The target is an ATP-dependent DNA ligase from Amycolatopsis, possibly a single domain of it.

Target sequence: MSERRPAFVLHEHWRPRHHFDLRLEEDGVLRSWAVPRGLPPDPAENRLAVAVPDHALDHLAYEDETKKVADTGWWEEHDRTAKRILFTLHGRAGAVRYALIRTARDWLLHRTQDQPTP

Starting nanobody sequence: DVQLVESGGGLVQAGGSLRVSCAASGRTGLINAMGWFRQAPGKEREFVAAIILKDDKTYYADSVKGRFTISRDSAKNTVYLQMNSLKPEDTAVYYCAASLALLTPNVTNPNMYNYWGQGTQVTVSS

The site comprises the target's N-terminal stretch (M1 to F8), a helix and the residues following it (L57 to E63), a strand region (V69 to W74), and the turn around H90 to R92. The nanobody approaches mainly with CDR3, assisted by CDR1 and the framework. Its numbering is sequential, following no antibody scheme. All structures and outcomes here are computed predictions that no experiment has verified.

Each variant is compared with the parent sequence, meaning the best design so far.

## Variant 1: P110T

Problem: The binder's P110, in CDR3, only grazes target R5. With P110T, would the complex be more or less stable?

Solution: More stable, by prediction, so P110T is kept. Threonine also only grazes R5, but binder R45 no longer sits near that arginine. A small loop adjustment may ease the repulsion between them.

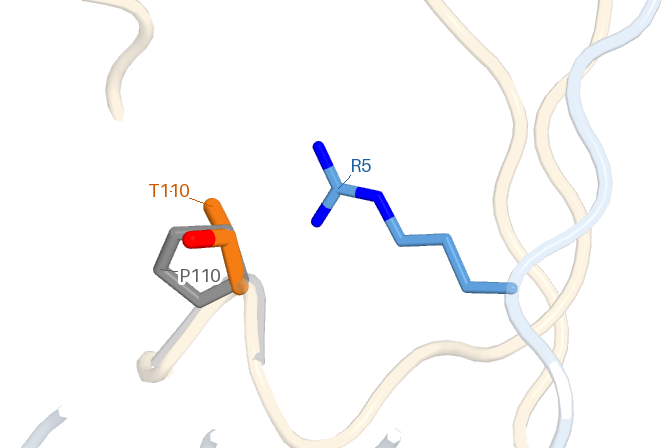
P110T near target R5, with the old side chain gray, the new one orange and target residues blue. Dashes in these pictures mark polar contacts in a single prediction; the discussion ignores those that don't recur across predictions.

## Variant 2: N32I and L100V

Problem: The binder's N32, in CDR1, brushes target A61, while its L100, in CDR3, rests against target L60. Rate N32I with L100V as positive, negative or null for predicted affinity.

Solution: Strongly negative, most likely. The model cannot place this variant with confidence. Valine may be too short for L60, but either substitution could be responsible.

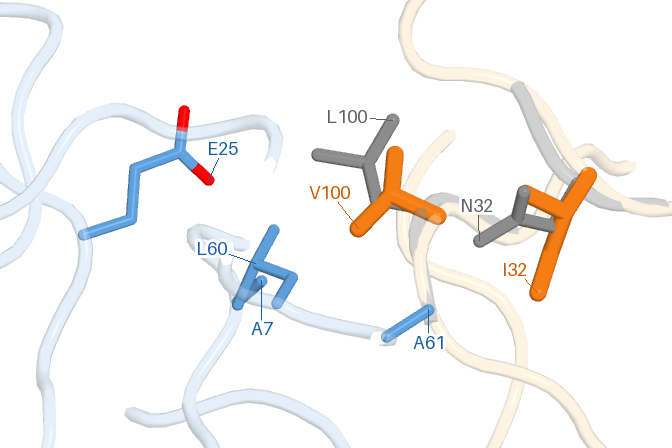
N32I and L100V with target A7, E25, L60 and A61.

## Variant 3: L100A

Problem: Estimate whether L100A, which shortens the binder leucine lying against target L60, improves, impairs or maintains predicted binding.

Solution: It is predicted to impair binding greatly. Alanine scarcely reaches L60 or A61, and contacts shift elsewhere, with binder L30 leaving target D58. Leucine's hydrophobic bulk probably seats CDR3 against the helix.

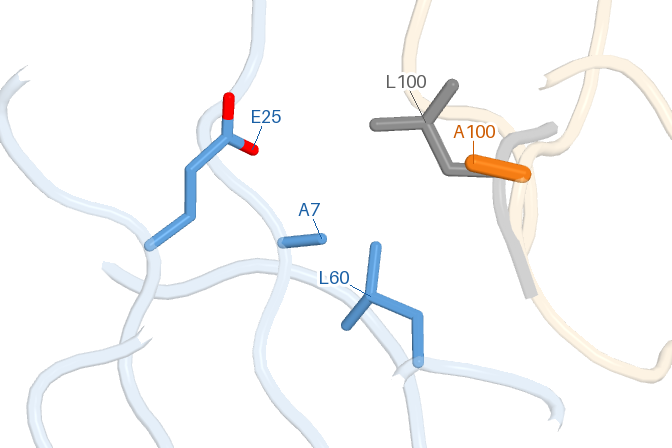
L100A with target A7, E25 and L60.

## Variant 4: L103Y

Problem: The binder's L103, in CDR3, touches target E63 and V69. Does L103Y give better predicted affinity than the parent sequence has?

Solution: No, predicted affinity is far poorer. Tyrosine makes no lasting contact with the target, suggesting that its rigid ring cannot fit where leucine does.

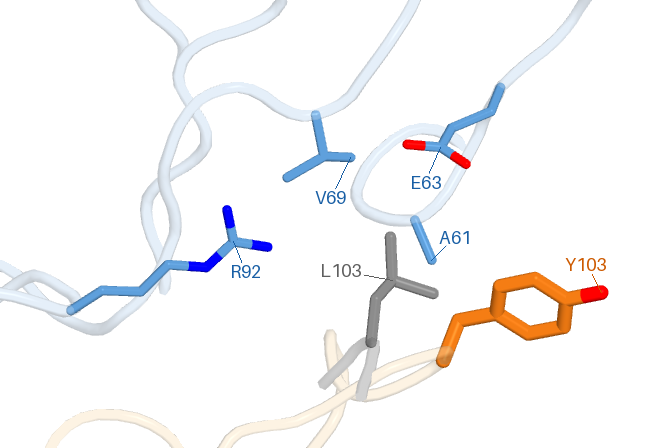
L103Y with target A61, E63, V69 and R92.

## Variant 5: N114R

Problem: The binder's N114, late in CDR3, pairs backbone to backbone with target R5, also hydrogen-bonds to the main chain of R5 and G73, and touches A7. Would N114R make the complex more or less stable?

Solution: Far less stable in the model, which finds no reliable binding arrangement. Arginine is probably too long to reproduce asparagine's close hydrogen bonds, and it brings positive charge near R5.

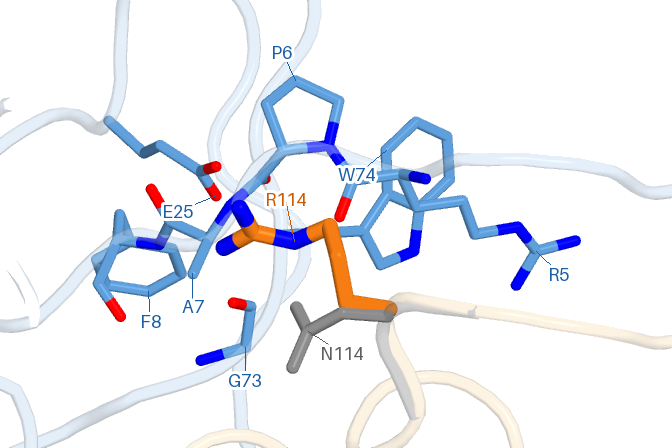
N114R laid onto the parent's pose, with target R5, A7, G73 and their neighbours.

## Variant 6: M112Q

Problem: The binder's M112, in CDR3, lies across target T72, G91 and R92. Is M112Q positive, negative or null for modelled affinity?

Solution: Negative, most likely. Glutamine hydrogen-bonds to the T72 backbone but gives up methionine's packing. This surface seems to prefer nonpolar cover.

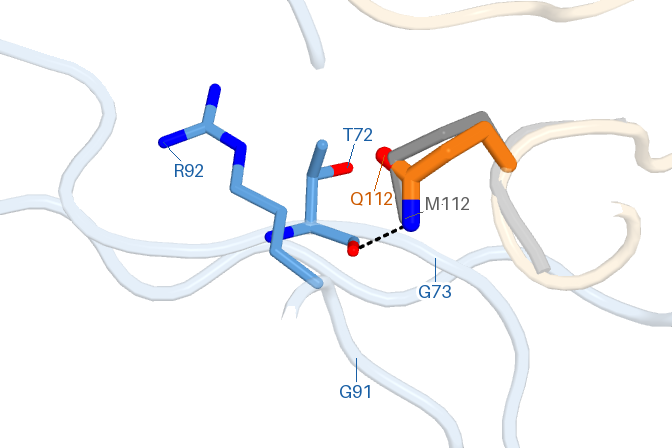
M112Q with target T72, G73, G91 and R92.

## Variant 7: T110G

Problem: The binder's T110 just skims target R5. Estimate whether T110G improves, impairs or maintains modelled binding.

Solution: It is expected to impair binding severely. Glycine still skims R5, but binder R45 again approaches that like charge. Threonine may support a loop shape that proline strains and glycine leaves too flexible.

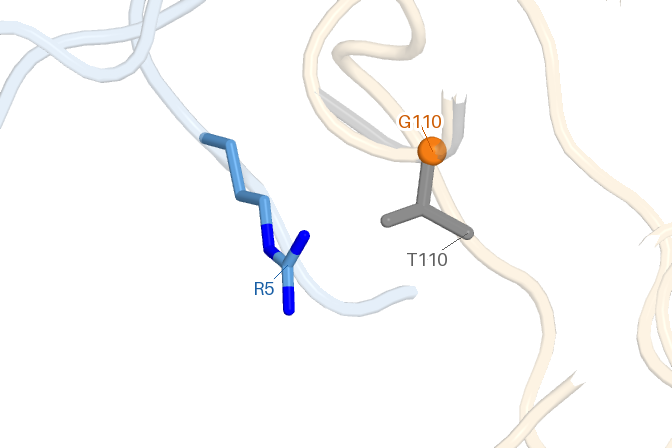
T110G beside target R5.

## Variant 8: N106Y

Problem: The binder's N106, in CDR3, touches and hydrogen-bonds to target R92. Does N106Y improve on the parent's computed affinity?

Solution: Yes, predicted affinity is better, and N106Y is carried forward. Tyrosine lies against R92 without the hydrogen bond, and binder L102 gains contact with target E63 and V69. Aromatic rings pair well with arginine's flat, charged end, which may explain the gain.

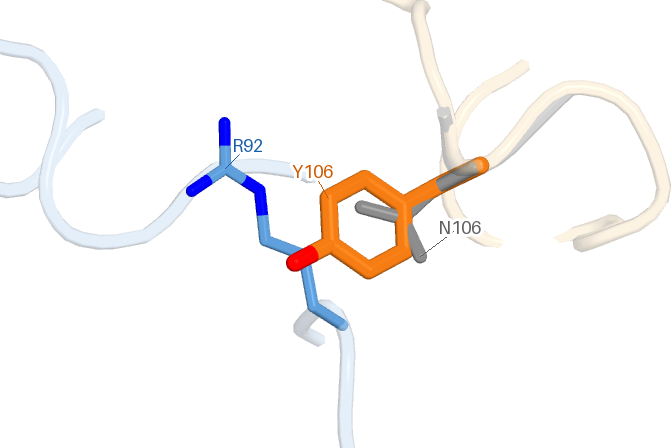
N106Y beside target R92.

## Variant 9: Y106G and N109S

Problem: In the binder's CDR3, Y106 leans on target R92 and N109 hydrogen-bonds to that residue's backbone. With Y106G and N109S, would the complex be more or less stable?

Solution: Much less stable, by prediction. Neither small residue stays in touch with the target, and a new salt bridge from binder R45 to target E3 does not compensate. Releasing R92 is the probable cost, though each substitution's share is unknown.

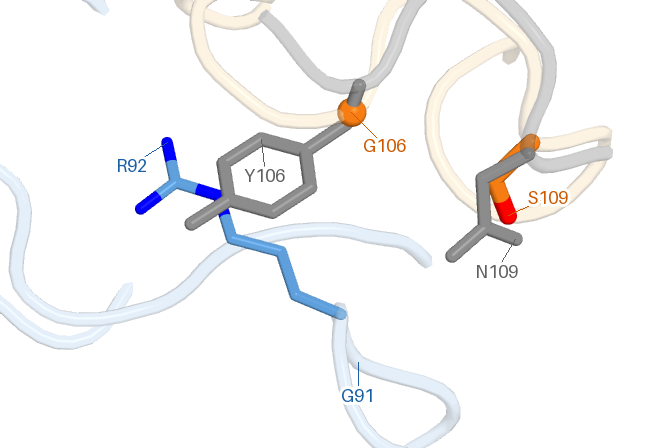
Y106G and N109S with target G91 and R92.

## Variant 10: L30F and L102W

Problem: The binder's L30, in CDR1, meets target L57 and D58, and its L102, in CDR3, meets A61, E63 and V69. Rate L30F with L102W for predicted affinity.

Solution: Strongly negative, most likely. Phenylalanine keeps the same partners. Tryptophan touches A61 and hydrogen-bonds to its backbone, but loses E63 and V69. That hints at a poor fit at 102, although neither substitution is tested alone.

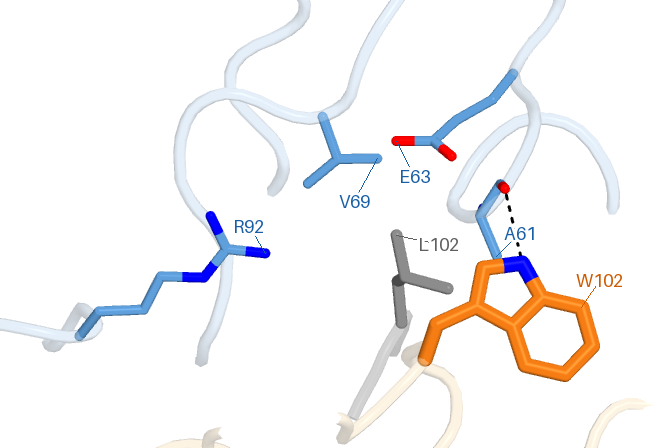
L102W with target A61, E63, V69 and R92.

## Variant 11: A33G

Problem: The binder's A33, in CDR1, has no persistent target contact. Is A33G expected to improve, impair or maintain binding?

Solution: It is predicted to improve binding, and joins the parent sequence. Glycine makes no contact either. At target R4, binder Y115 gains a hydrogen bond while D1 loses some packing. The effect is presumably indirect, and the contacts do not establish its cause.

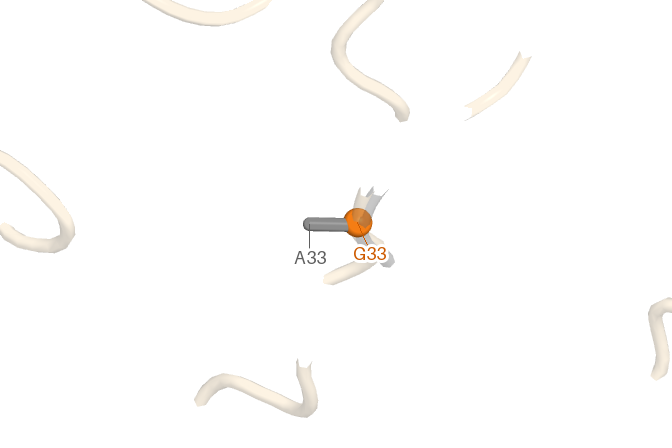
A33G, with no target residue close enough to draw.

## Variant 12: D55N

Problem: The binder's D55, in CDR2, does not engage the target. Does D55N give better modelled affinity than the parent has?

Solution: No, predicted affinity is about equal, so D55 stays. Asparagine is also clear of the target, which probably makes the lost charge unimportant.

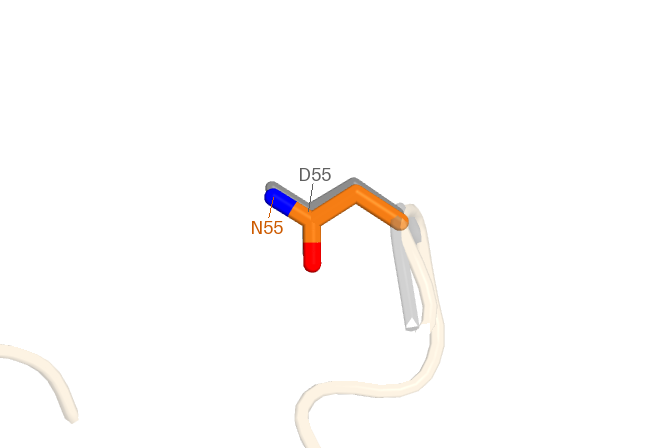
D55N, with no target residue within drawing range.

## Variant 13: A101L

Problem: The binder's A101, in CDR3, sits against target T72. Would A101L make the complex more or less stable?

Solution: Less stable, by prediction. Leucine reaches L60, A61, V69 and T72, but binder L102 loses V69. In this loop, the larger side chain may gain contacts at its neighbour's expense.

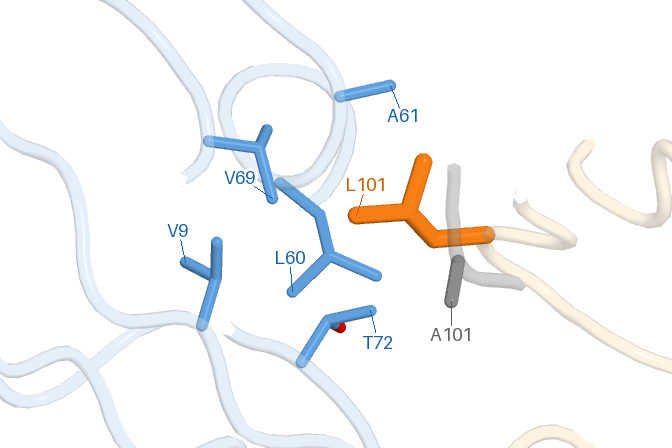
A101L with target V9, L60, A61, V69 and T72.

## Variant 14: A101L and T108P

Problem: The parent's A101 touches target T72, while T108, also in CDR3, has no stable contact. Rate A101L with T108P for computed affinity.

Solution: Positive, most likely, and both are kept. Leucine now meets L60, T72 and G73, and L102 retains V69. Proline stays off the target, so it may shape the loop to accommodate leucine. Its effect alone is untested.

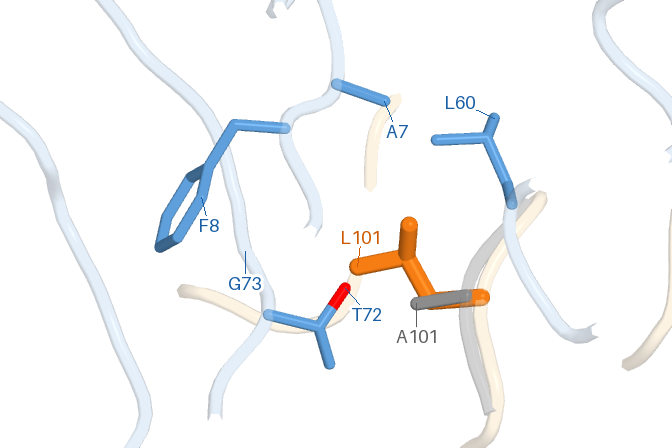
A101L with target A7, F8, L60, T72 and G73.

## Variant 15: P108S and M112L

Problem: The binder's P108 lies clear of the target, while M112 covers target T72 and R92. Estimate whether P108S with M112L improves, impairs or maintains predicted binding.

Solution: It is expected to maintain binding, and the parent stands. Serine makes no lasting contact, and leucine keeps T72 but not R92. Another nonpolar residue seems acceptable at 112, and proline may not be essential, though the effects could offset each other.

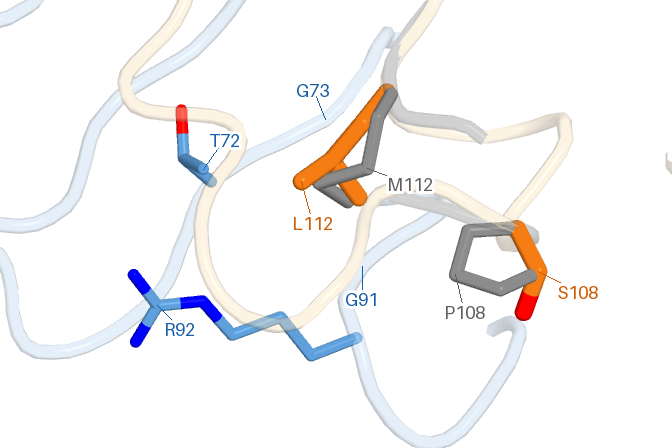
P108S and M112L with target T72, G73, G91 and R92.

## Variant 16: L100F and N114T

Problem: The binder's L100 rests on target L60, and N114 hydrogen-bonds to the R5 backbone. Does L100F with N114T give better computed affinity?

Solution: No, predicted affinity is poorer. Phenylalanine still touches L60, but binder L102 loses target A61. Threonine preserves the backbone pairing with R5 but lacks asparagine's additional hydrogen bond. Crowding, the missing bond or both could be responsible.

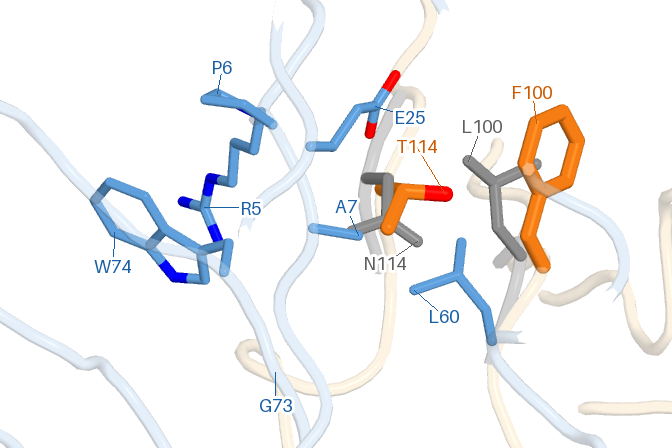
L100F and N114T with target R5, A7, L60, G73 and nearby residues.

## What the target wants

The best design is variant 14, carrying A33G, A101L, N106Y, T108P and P110T. It is predicted to bind far better than the start, with a confidently modelled interface.

Final sequence: DVQLVESGGGLVQAGGSLRVSCAASGRTGLINGMGWFRQAPGKEREFVAAIILKDDKTYYADSVKGRFTISRDSAKNTVYLQMNSLKPEDTAVYYCAASLLLLTPYVPNTNMYNYWGQGTQVTVSS

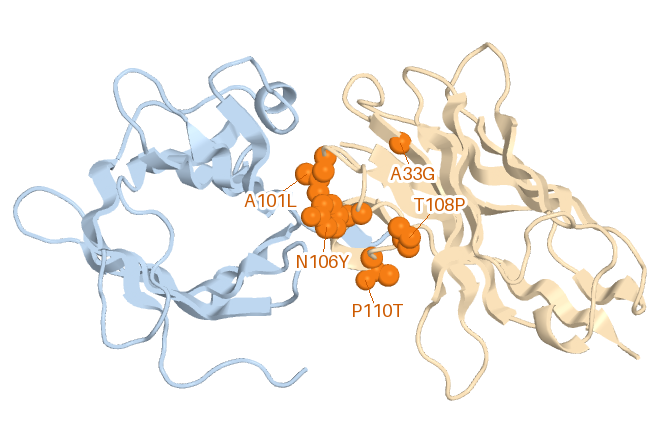
The final complex, with the target pale blue, the binder pale orange and substituted side chains as orange spheres.

The predictions favor leucine-sized hydrophobic side chains along the target surface from L57 to T72. Binder L30, L100 and L102 supply them, and L103 is best left unchanged. L101 is favored alongside T108P, but not alone.

Around target R92, they favor tyrosine at binder position 106, asparagine at 109 and a nonpolar residue at 112, while N111 hydrogen-bonds to target W74 and G91. Along the target's N-terminal stretch, binder N114 and W116 pair with the backbone, and D1 and Y115 engage R4. Threonine at 110 and glycine at 33 appear to help indirectly.

The predictions argue against shrinking L100, adding aromatic bulk at 103, placing glycine at 110, glutamine at 112 or arginine at 114, and stripping away the contacts with R92. Aromatics at 30, 100 and 102 also deserve caution, though each appears only in a paired variant.